Designing a minibinder for an Amycolatopsis YbaB/EbfC protein

A lone tryptophan stands out among the leucines and glutamines of the helical site on our target, a YbaB/EbfC family nucleoid-associated protein from Amycolatopsis. All structures and binding effects here are inferred by computation, and none has been observed.

The target sequence: MHTRLQEQLNQAIAELTEQQKAIEDCQRHLAGQSTSARSKDRMVSATVDAQGGLSKLEFHDTRYRSMAPAELADVVTRVIEQARRDMFGQVTSTLQPHLRGLADLNASTTGAHEWDTFLEPLRKMMPMPMFDEDRK

The starting binder, 67 residues with three helices: MKELIKALRIAQILKVLKKIFKEAETTSDPREVLKKAYSVLESARPFLPPEVVKFLESKIEKHEKKI

Computed backbone of the complex, before any changes:
């Protein structure tokens, strides 16, 4: 019994190193990506990086010249938000295999009162769409 | 992106440390198992929130007292 548990522990420690490296590789891959969105009227496009930073804002024609400032600001804001949502989806899709490991950790700690106090903050750091539907 | 990656790292570290502490309760060689727990904690320290580090240090101390 103890020998088998020791082997499982050694394997888990080795897997930690591999999992950490895989996450670093994913981070490096995503860091080189950008995502663009275009407004519904196709007048404006926004490009964001993996951190959600706006890297480019393009106007493809001059229709903005006939718009009220508040109307133009609304169009620009919406296209930036769309680009950020698209990038977030791309990031979470790339990281999805590793997010499944977090769900397993939560399941294995049910009833382990002492650990629950530290896992709740980690749950709040997770993106909502990536986890089961029992939340809310 | 940075917050999600941080959370993944923390979760993976805690998963392994939980297994190490569970083994320390039943092993015939708890000193060796706790050395592994300490080693993992020290390598992970830069990635962990201070309150998590304090919890893990307290847990190691509790197991050491049982030796």
């Amino acid at each position: 019994m103890h020998t088998r548990l020791q082997e499982q522990l050694n394997q888990a420690i080795a897997e930690l190193t591999e999992q950490q490296k895989a996450i670093e590789d994913c981070q490096r891959h995503l860091a080189g990506q950008s995502t663009s969105a275009r407004s519904k009227d196709r007048m404006v496009s926004a490009t964001v990086d993996a951190q959600g930073g706006l890297s480019k804002l393009e106007f493809h024609d001059t229709r903005y010249r006939s718009m009220a400032p508040a109307e133009l600001a609304d169009v620009v804001t919406r296209v930036i938000e769309q680009a950020r949502r698209d990038m977030f989806g791309q990031v979470t899709s790339t990281l999805q295999p590793h997010l499944r490991g977090l769900a397993d950790l939560n399941a294995s700690t049910t009833g382990a009162h002492e650990w629950d106090t530290f896992l709740e903050p980690l749950r709040k750091m997770m993106p909502m769409p990536m986890f089961d539907e029992d939340r809310k | 992106m940075k917050e999600l990656i941080k959370a993944l790292r923390i979760a993976q570290i805690l998963k392994v440390l939980k297994k190490i502490f569970k083994e320390a309760e039943t092993t015939s060689d708890p000193r060796e198992v706790l050395k592994k727990a300490y080693s993992v904690l020290e390598s992970a320290r830069p990635f962990l929130p201070p309150e998590v580090v304090k919890f893990l240090e307290s847990k190691i101390e509790k197991h050491e007292k049982k030796i």

Each mutant is compared with the parent, the best design so far, and its swaps carry forward only if it becomes the new parent. Residues belong to the binder unless marked as the target's.

What is Ala7Leu likely to do to binding? Likely enhance it. On the first helix, Ala7 touches target Met125, whereas leucine reaches target Pro121 and Leu122. The longer nonpolar side chain probably covers this greasy patch better. This mutant becomes the parent.

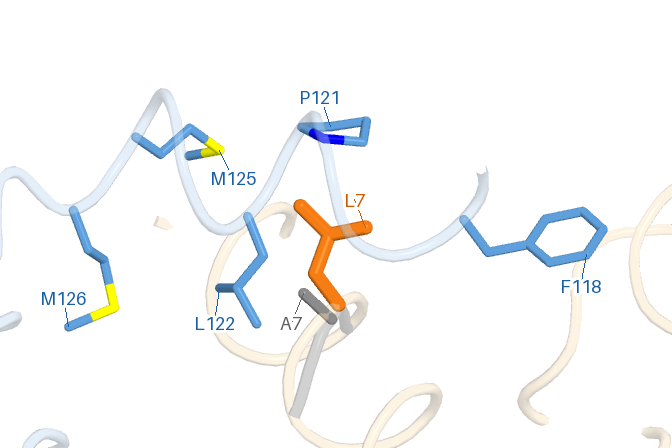
Ala7Leu, with the old side chain in gray, the new one in orange, and target residues including Pro121, Leu122 and Met125 in blue. Here and below, any dashes link polar atoms that lie close in one sampled model; only those that persist from model to model count as bonds in the text.

Which direction does predicted binding move with Arg9Gln + Leu14Ala + Asp29Gln + Ala44Arg? Upward. On the second helix, Arg44 lies against target Leu16 and hydrogen-bonds to target Thr17 and Gln20, where alanine had no lasting contact. Position 9 gives up its salt bridge to target Glu24, Ala14 keeps target Trp115 but loses target Phe118, and loop position 29 stays off the interface. The arginine's reach may outweigh the losses, though no swap is tested alone. All four carry forward.

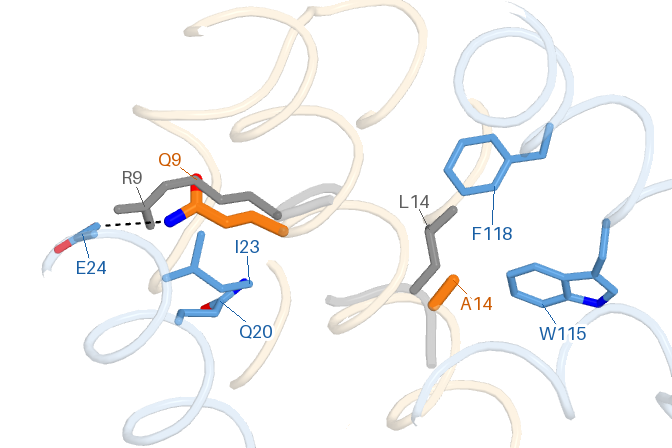
Arg9Gln + Leu14Ala beside target Gln20, Glu24, Trp115 and Phe118.

Is Gln12Val expected to give a stronger binder, a weaker binder or no change? A much weaker binder. This first-helix position keeps target Gln19 and adds target Leu16, while Ile13 loses that leucine and the backbone of Gln9 loses its hydrogen bond to target Gln20. Valine may unsettle its neighbors in this parent, but such modest shifts hardly explain the size of the drop.

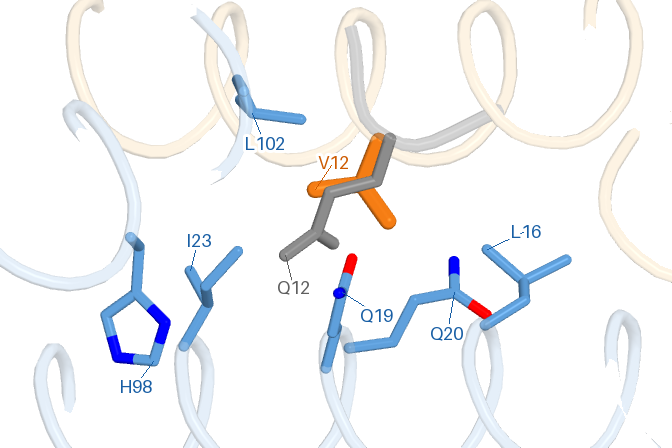
Gln12Val beside target Leu16, Gln19, Gln20 and Ile23.

Does Met1Trp + Gln9Leu + Lys15Glu + Ile20Val cost us anything in predicted binding? Yes, a great deal, and the mutant cannot be placed reliably on the target. In the parent, Met1 nestles against target Leu30, Ala31 and Ala50, and Lys15 hydrogen-bonds to the backbone of target Gly101. A bulky ring might crowd the first spot, and glutamate cannot donate that bond, but the cause is unresolved.

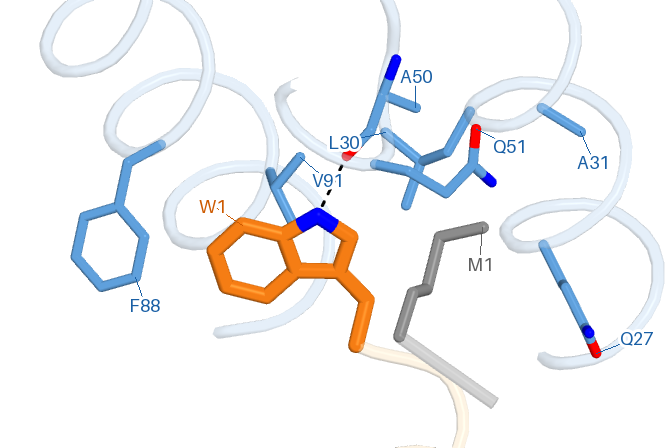
Met1Trp with target Leu30, Ala31, Ala50 and Val91.

What is Val33Ile likely to do to binding? Likely nothing. Either side chain rests on target Leu9 from the second helix, so the extra carbon seems to add little. A new hydrogen bond from Gln29 to target Gln6 brings no evident benefit, and the parent stays.

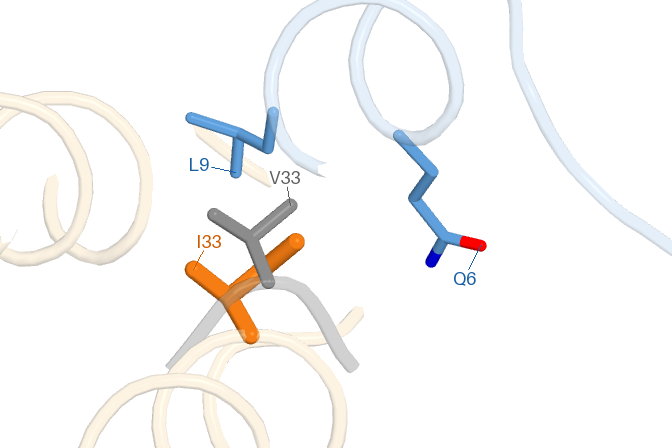
Val33Ile beside target Gln6 and Leu9.

Where does computed binding move with Leu7Ala + Gln9Arg + Ala14Leu + Arg44Ala? Nowhere; it stays about flat. Arg9 regains the salt bridge to target Glu24, while position 44 loses its contacts and Ala7 touches only target Leu122. These effects may offset each other. Yet this is the starting sequence apart from Gln29, so the contacts do not explain the tie, and credit for the earlier gains remains uncertain. The parent stays.

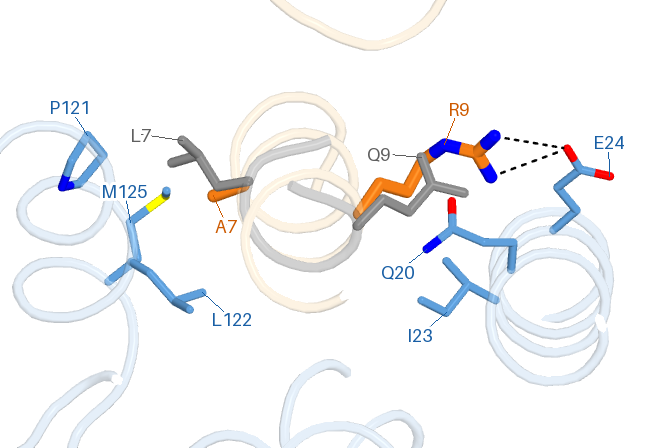
Leu7Ala + Gln9Arg with target Gln20, Glu24, Leu122 and Met125.

Which bin suits Glu3Lys + Gln12Ala + Lys36Ser + Lys59Arg: stronger, weaker or no change? No real change is predicted. Position 3 leaves target Met125, and the short Ser36 keeps target Leu9 but loses target Asn10 and Ile13. Ala12 still touches target Gln19, and Arg59, on the third helix, preserves the salt bridge to target Glu114. New contacts from Gln9 to target Gln20 and Ile23 may cover the losses. None of these swaps is kept.

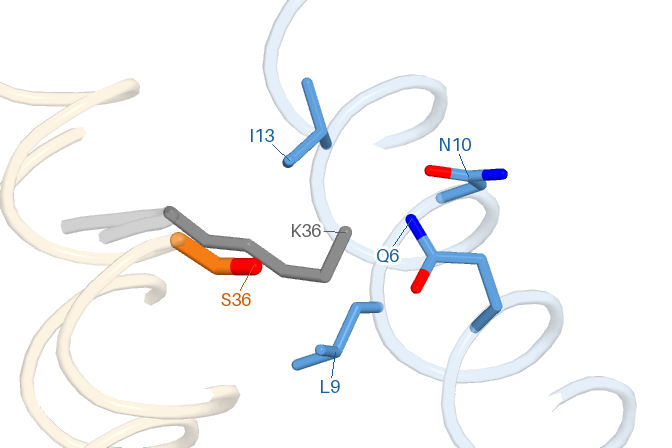
Lys36Ser beside target Leu9, Asn10 and Ile13.

Does Met1Ile + Glu3Met + Leu4Arg + Ala11Gly cost us anything? Yes, modelled binding falls. Arg4 still lies against target Leu95, but brings a charge to a nonpolar surface. Gly11 only grazes target Leu102, where alanine sat snugly, and glycine tends to loosen helices. Position 1 also trades target Ala31 and Ala50 for target Val91, and position 3 loses target Met125. Any of these could contribute.

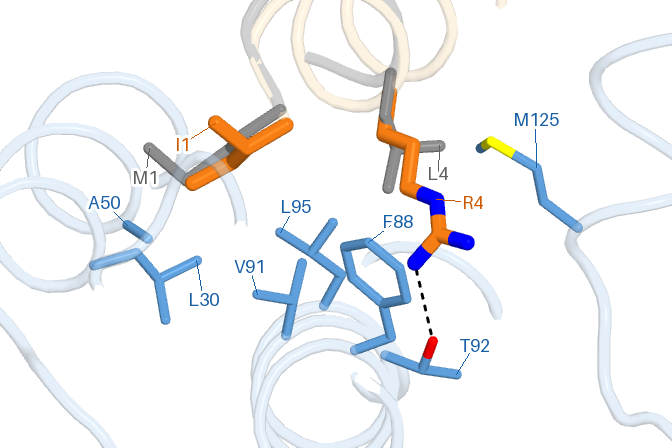
Met1Ile + Leu4Arg with target Leu30, Val91, Leu95 and Met125.

What is Leu7Phe + Lys19Met + Lys36Gln + Leu56Tyr likely to do to binding? Likely diminish it. Phe7 shifts from target Pro121 and Met125 toward target Leu102 and Met126, and Gln36 lacks lysine's hydrogen bond to target Asn10. Met19 spreads onto target Gln8 and Leu9, while Tyr56 leaves target Trp115 and bonds to the backbone of target Phe118. The new contacts apparently fail to repay those lost.

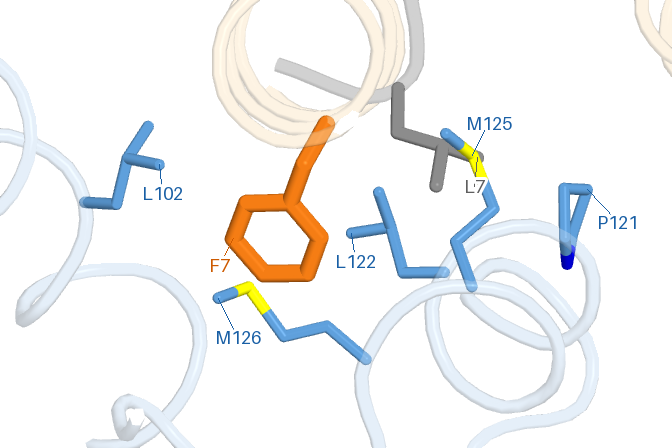
Leu7Phe among target Leu102, Pro121, Leu122, Met125 and Met126.

Which way does predicted binding move with Lys2Arg + Ile10Val + Lys15Arg + Phe55Trp? Sharply downward. Arg15 lacks lysine's hydrogen bond to the backbone of target Gly101, Val10 moves from target Phe118 to target Leu122, and Trp55 on the third helix loses target Trp115. Position 2 remains marginal. Each swap conserves its chemical class, which suggests that exact shape matters somewhere in this set.

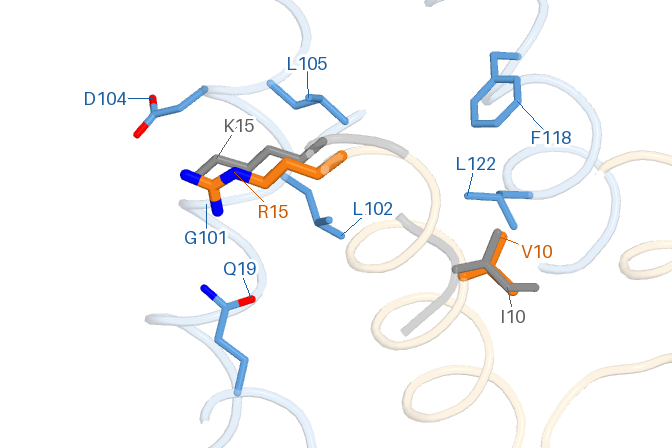
Ile10Val + Lys15Arg with target Gly101, Leu105, Phe118 and Leu122.

Should we expect a stronger binder, a weaker binder or no change from Lys2Ser + Leu7Tyr + Phe21Tyr? A weaker binder is predicted. Ser2 skims target Gln27 as lysine did, and Tyr21 keeps target Trp115. Tyr7, like phenylalanine before it, abandons target Pro121 and Met125 for target Leu102 and Met126. The repeat hints that rings suit position 7 poorly, although neither is tried alone.

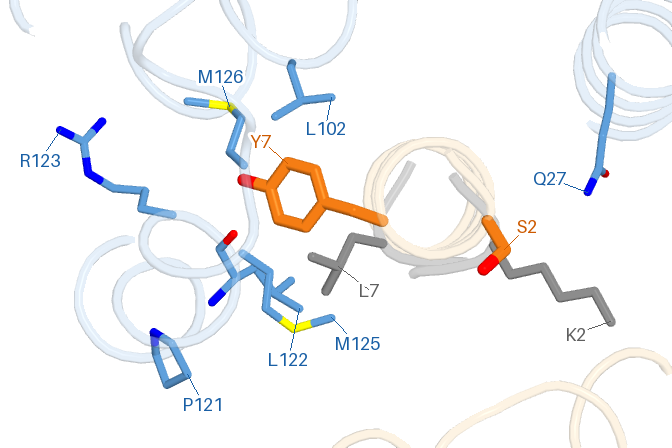
Lys2Ser + Leu7Tyr with target Gln27, Leu102, Leu122 and Met126.

Is there a cost to Gln9Asn + Ile20Leu + Lys36Arg + Arg44Thr? Yes, much predicted binding is lost, and no dependable bound arrangement emerges. In the parent, Arg44 bonds to target Thr17 and Gln20, and Lys36 to target Asn10. Threonine lacks arginine's reach, but an earlier mutant tolerates alanine at 44 alongside Arg9, so shortening that side chain is an incomplete explanation.

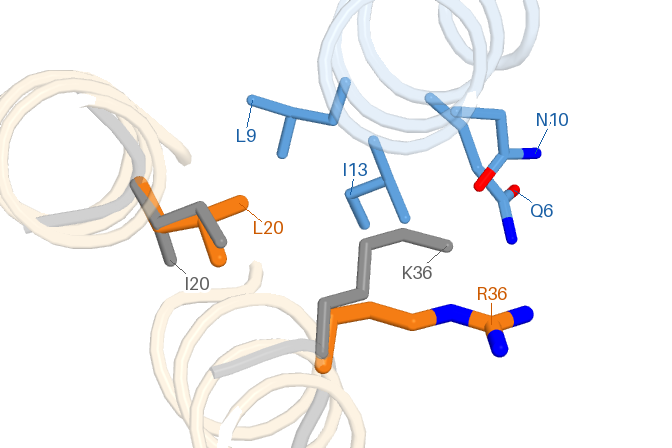
Ile20Leu + Lys36Arg, laid onto the parent's pose, beside target Gln6, Leu9, Asn10 and Ile13.

What is Lys2Asn + Phe47Tyr + Leu56Val likely to do to binding? Likely enhance it. Asn2 hydrogen-bonds to target Gln27, which lysine only brushed. Tyr47 brings an idle second-helix position against target Gln20 and bonds to target Glu24, something its added hydroxyl allows. Val56 withdraws from target Trp115 and Phe118, so the polar gains plausibly outweigh lost packing. All three swaps enter the parent.

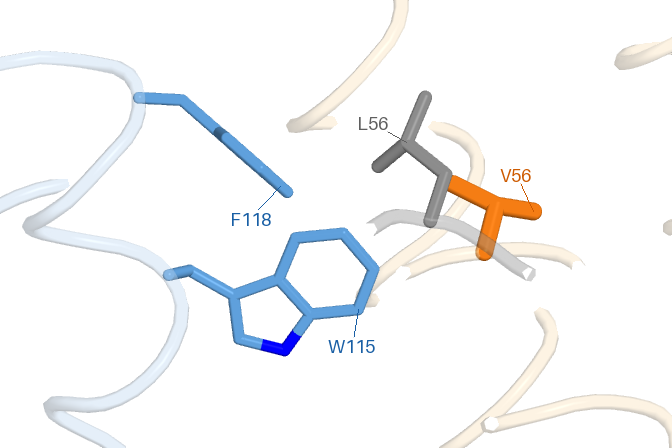
Leu56Val beside target Trp115 and Phe118.

Which direction does modelled binding take with Val16Tyr + Ser43Asp + Val56Leu? Steeply downward. On the first helix, Tyr16 keeps target Leu16 and adds target Ala12 and Ile13. Leu56 regains target Trp115, but Leu17 loses it. Asp43 has no stable contact, though it puts a negative charge next to Arg44. The contacts offer no clear reason for so large a fall.

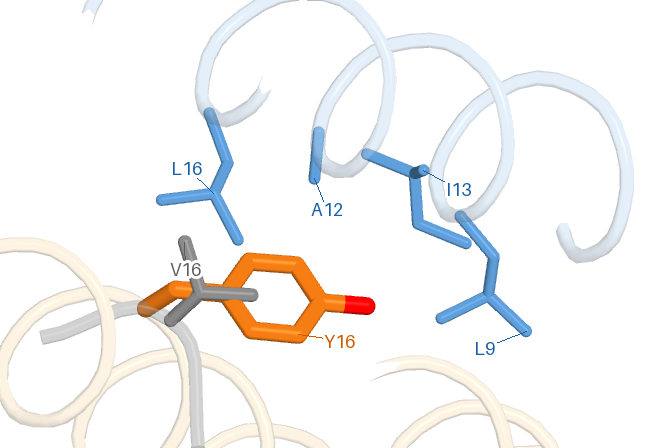
Val16Tyr beside target Leu9, Ala12, Ile13 and Leu16.

Where does Gln12Val + Val16Tyr + Glu32Leu + Val52Glu belong: stronger, weaker or no change? With the stronger binders, by prediction. Tyr16 now hydrogen-bonds to target Glu15 and Gln19, and Val12 trades a bond to the backbone of target His98 for packing against target Ile23. On the second helix, Leu32 covers target Leu5, Gln6 and Leu9, where glutamate had no firm contact. Position 52 keeps target Phe118. Both Val12 and Tyr16 appear in earlier mutants that fare badly, so their value seems to depend on their surroundings. All four swaps carry forward.

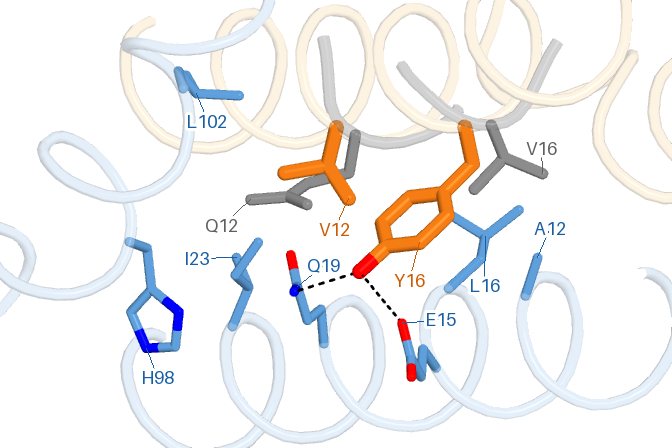
Gln12Val + Val16Tyr with target Glu15, Gln19, Ile23 and His98.

Does Glu52Ala cost us anything? No cost; predicted binding holds. Alanine touches target Phe118 from the third helix, as glutamate and valine do, suggesting that this contact needs neither charge nor length. The parent keeps Glu52.

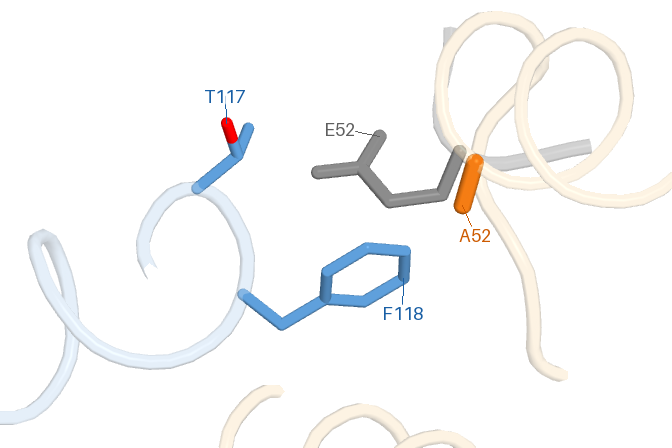
Glu52Ala beside target Thr117 and Phe118.

What is Met1Glu + Leu7Phe + Leu8Phe likely to do to binding? Likely diminish it. The charged Glu1 leaves the nonpolar patch of target Leu30, Ala31, Ala50 and Val91. Phe7 again loses target Pro121 and Met125. Phe8 reaches new partners, including target Thr92 and Leu99, but Leu4 and Ile5 lose target Leu95, so the added bulk may displace its neighbors.

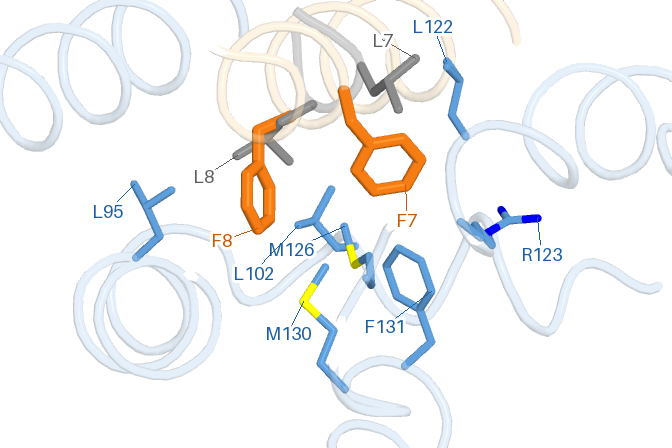
Leu7Phe + Leu8Phe with target Leu95, Leu102, Leu122, Met130 and Phe131.

Which direction does predicted binding move with Leu4Lys? Far downward, leaving no trustworthy model of the complex. Leu4 sits among target Leu95, Met125 and Met126, where lysine would probably have to bury its charge. This single swap isolates the position's importance and agrees with the decline of the mutant containing Arg4.

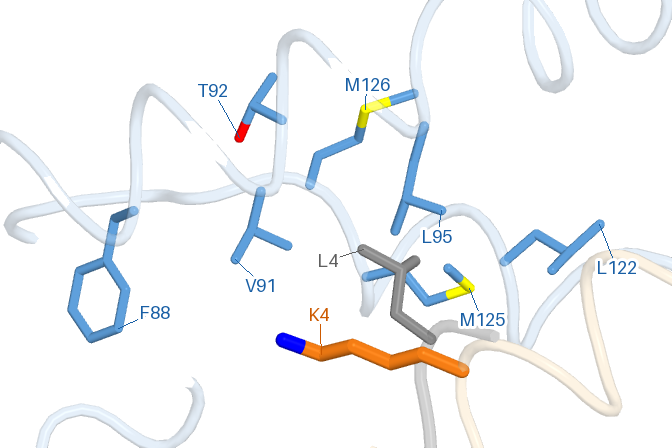
Leu4Lys with target Leu95, Met125 and Met126.

The best design overall is the parent produced by Gln12Val + Val16Tyr + Glu32Leu + Val52Glu. It also carries Lys2Asn + Ala7Leu + Arg9Gln + Leu14Ala + Asp29Gln + Ala44Arg + Phe47Tyr + Leu56Val. It is predicted to bind far better than the starting design, and its interface is modelled with confidence.

Its sequence: MNELIKLLQIAVIAKYLKKIFKEAETTSQPRLVLKKAYSVLESRRPYLPPEEVKFVESKIEKHEKKI

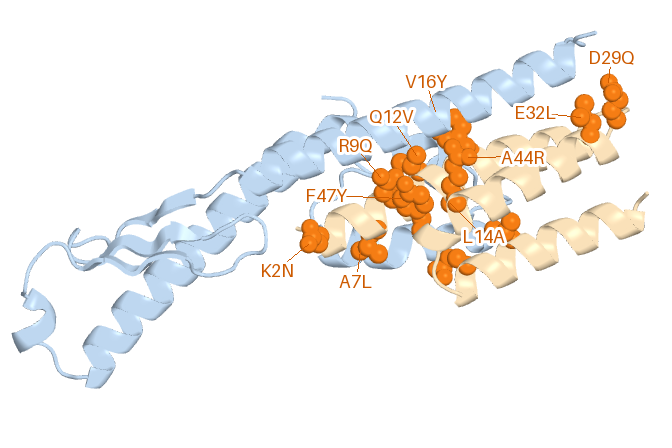
The whole final complex, with the target in pale blue, the binder in pale orange, and side chains that differ from the start as orange spheres.

What does this target want from a binder? The predictions favor a nonpolar, aliphatic face at the start of the first helix. The clearest cases are Leu4 against target Leu95, Met125 and Met126, and Leu7 against target Pro121 and Leu122, with Met1, Leu8 and Ala11 extending the patch. Farther along, Ala14, Leu17, Phe21 and Phe55 surround target Trp115, while a positive side chain at 59 pairs with target Glu114.

Around this core, the predictions favor polar groups that reach a partner: Asn2 to target Gln27, Lys15 to the backbone of target Gly101, Tyr16 to target Glu15 and Gln19, Arg44 to target Thr17 and Gln20, and Tyr47 to target Glu24. That evidence comes from combined swaps, and Val12 and Tyr16 are favored only as part of the set that includes nonpolar Leu32. Positions 33 and 52 tolerate the swaps tried. The predictions argue most clearly against a positive charge at 4 and, more tentatively, against aromatic rings at 7, glycine at 11, and replacing Met1 or Lys15.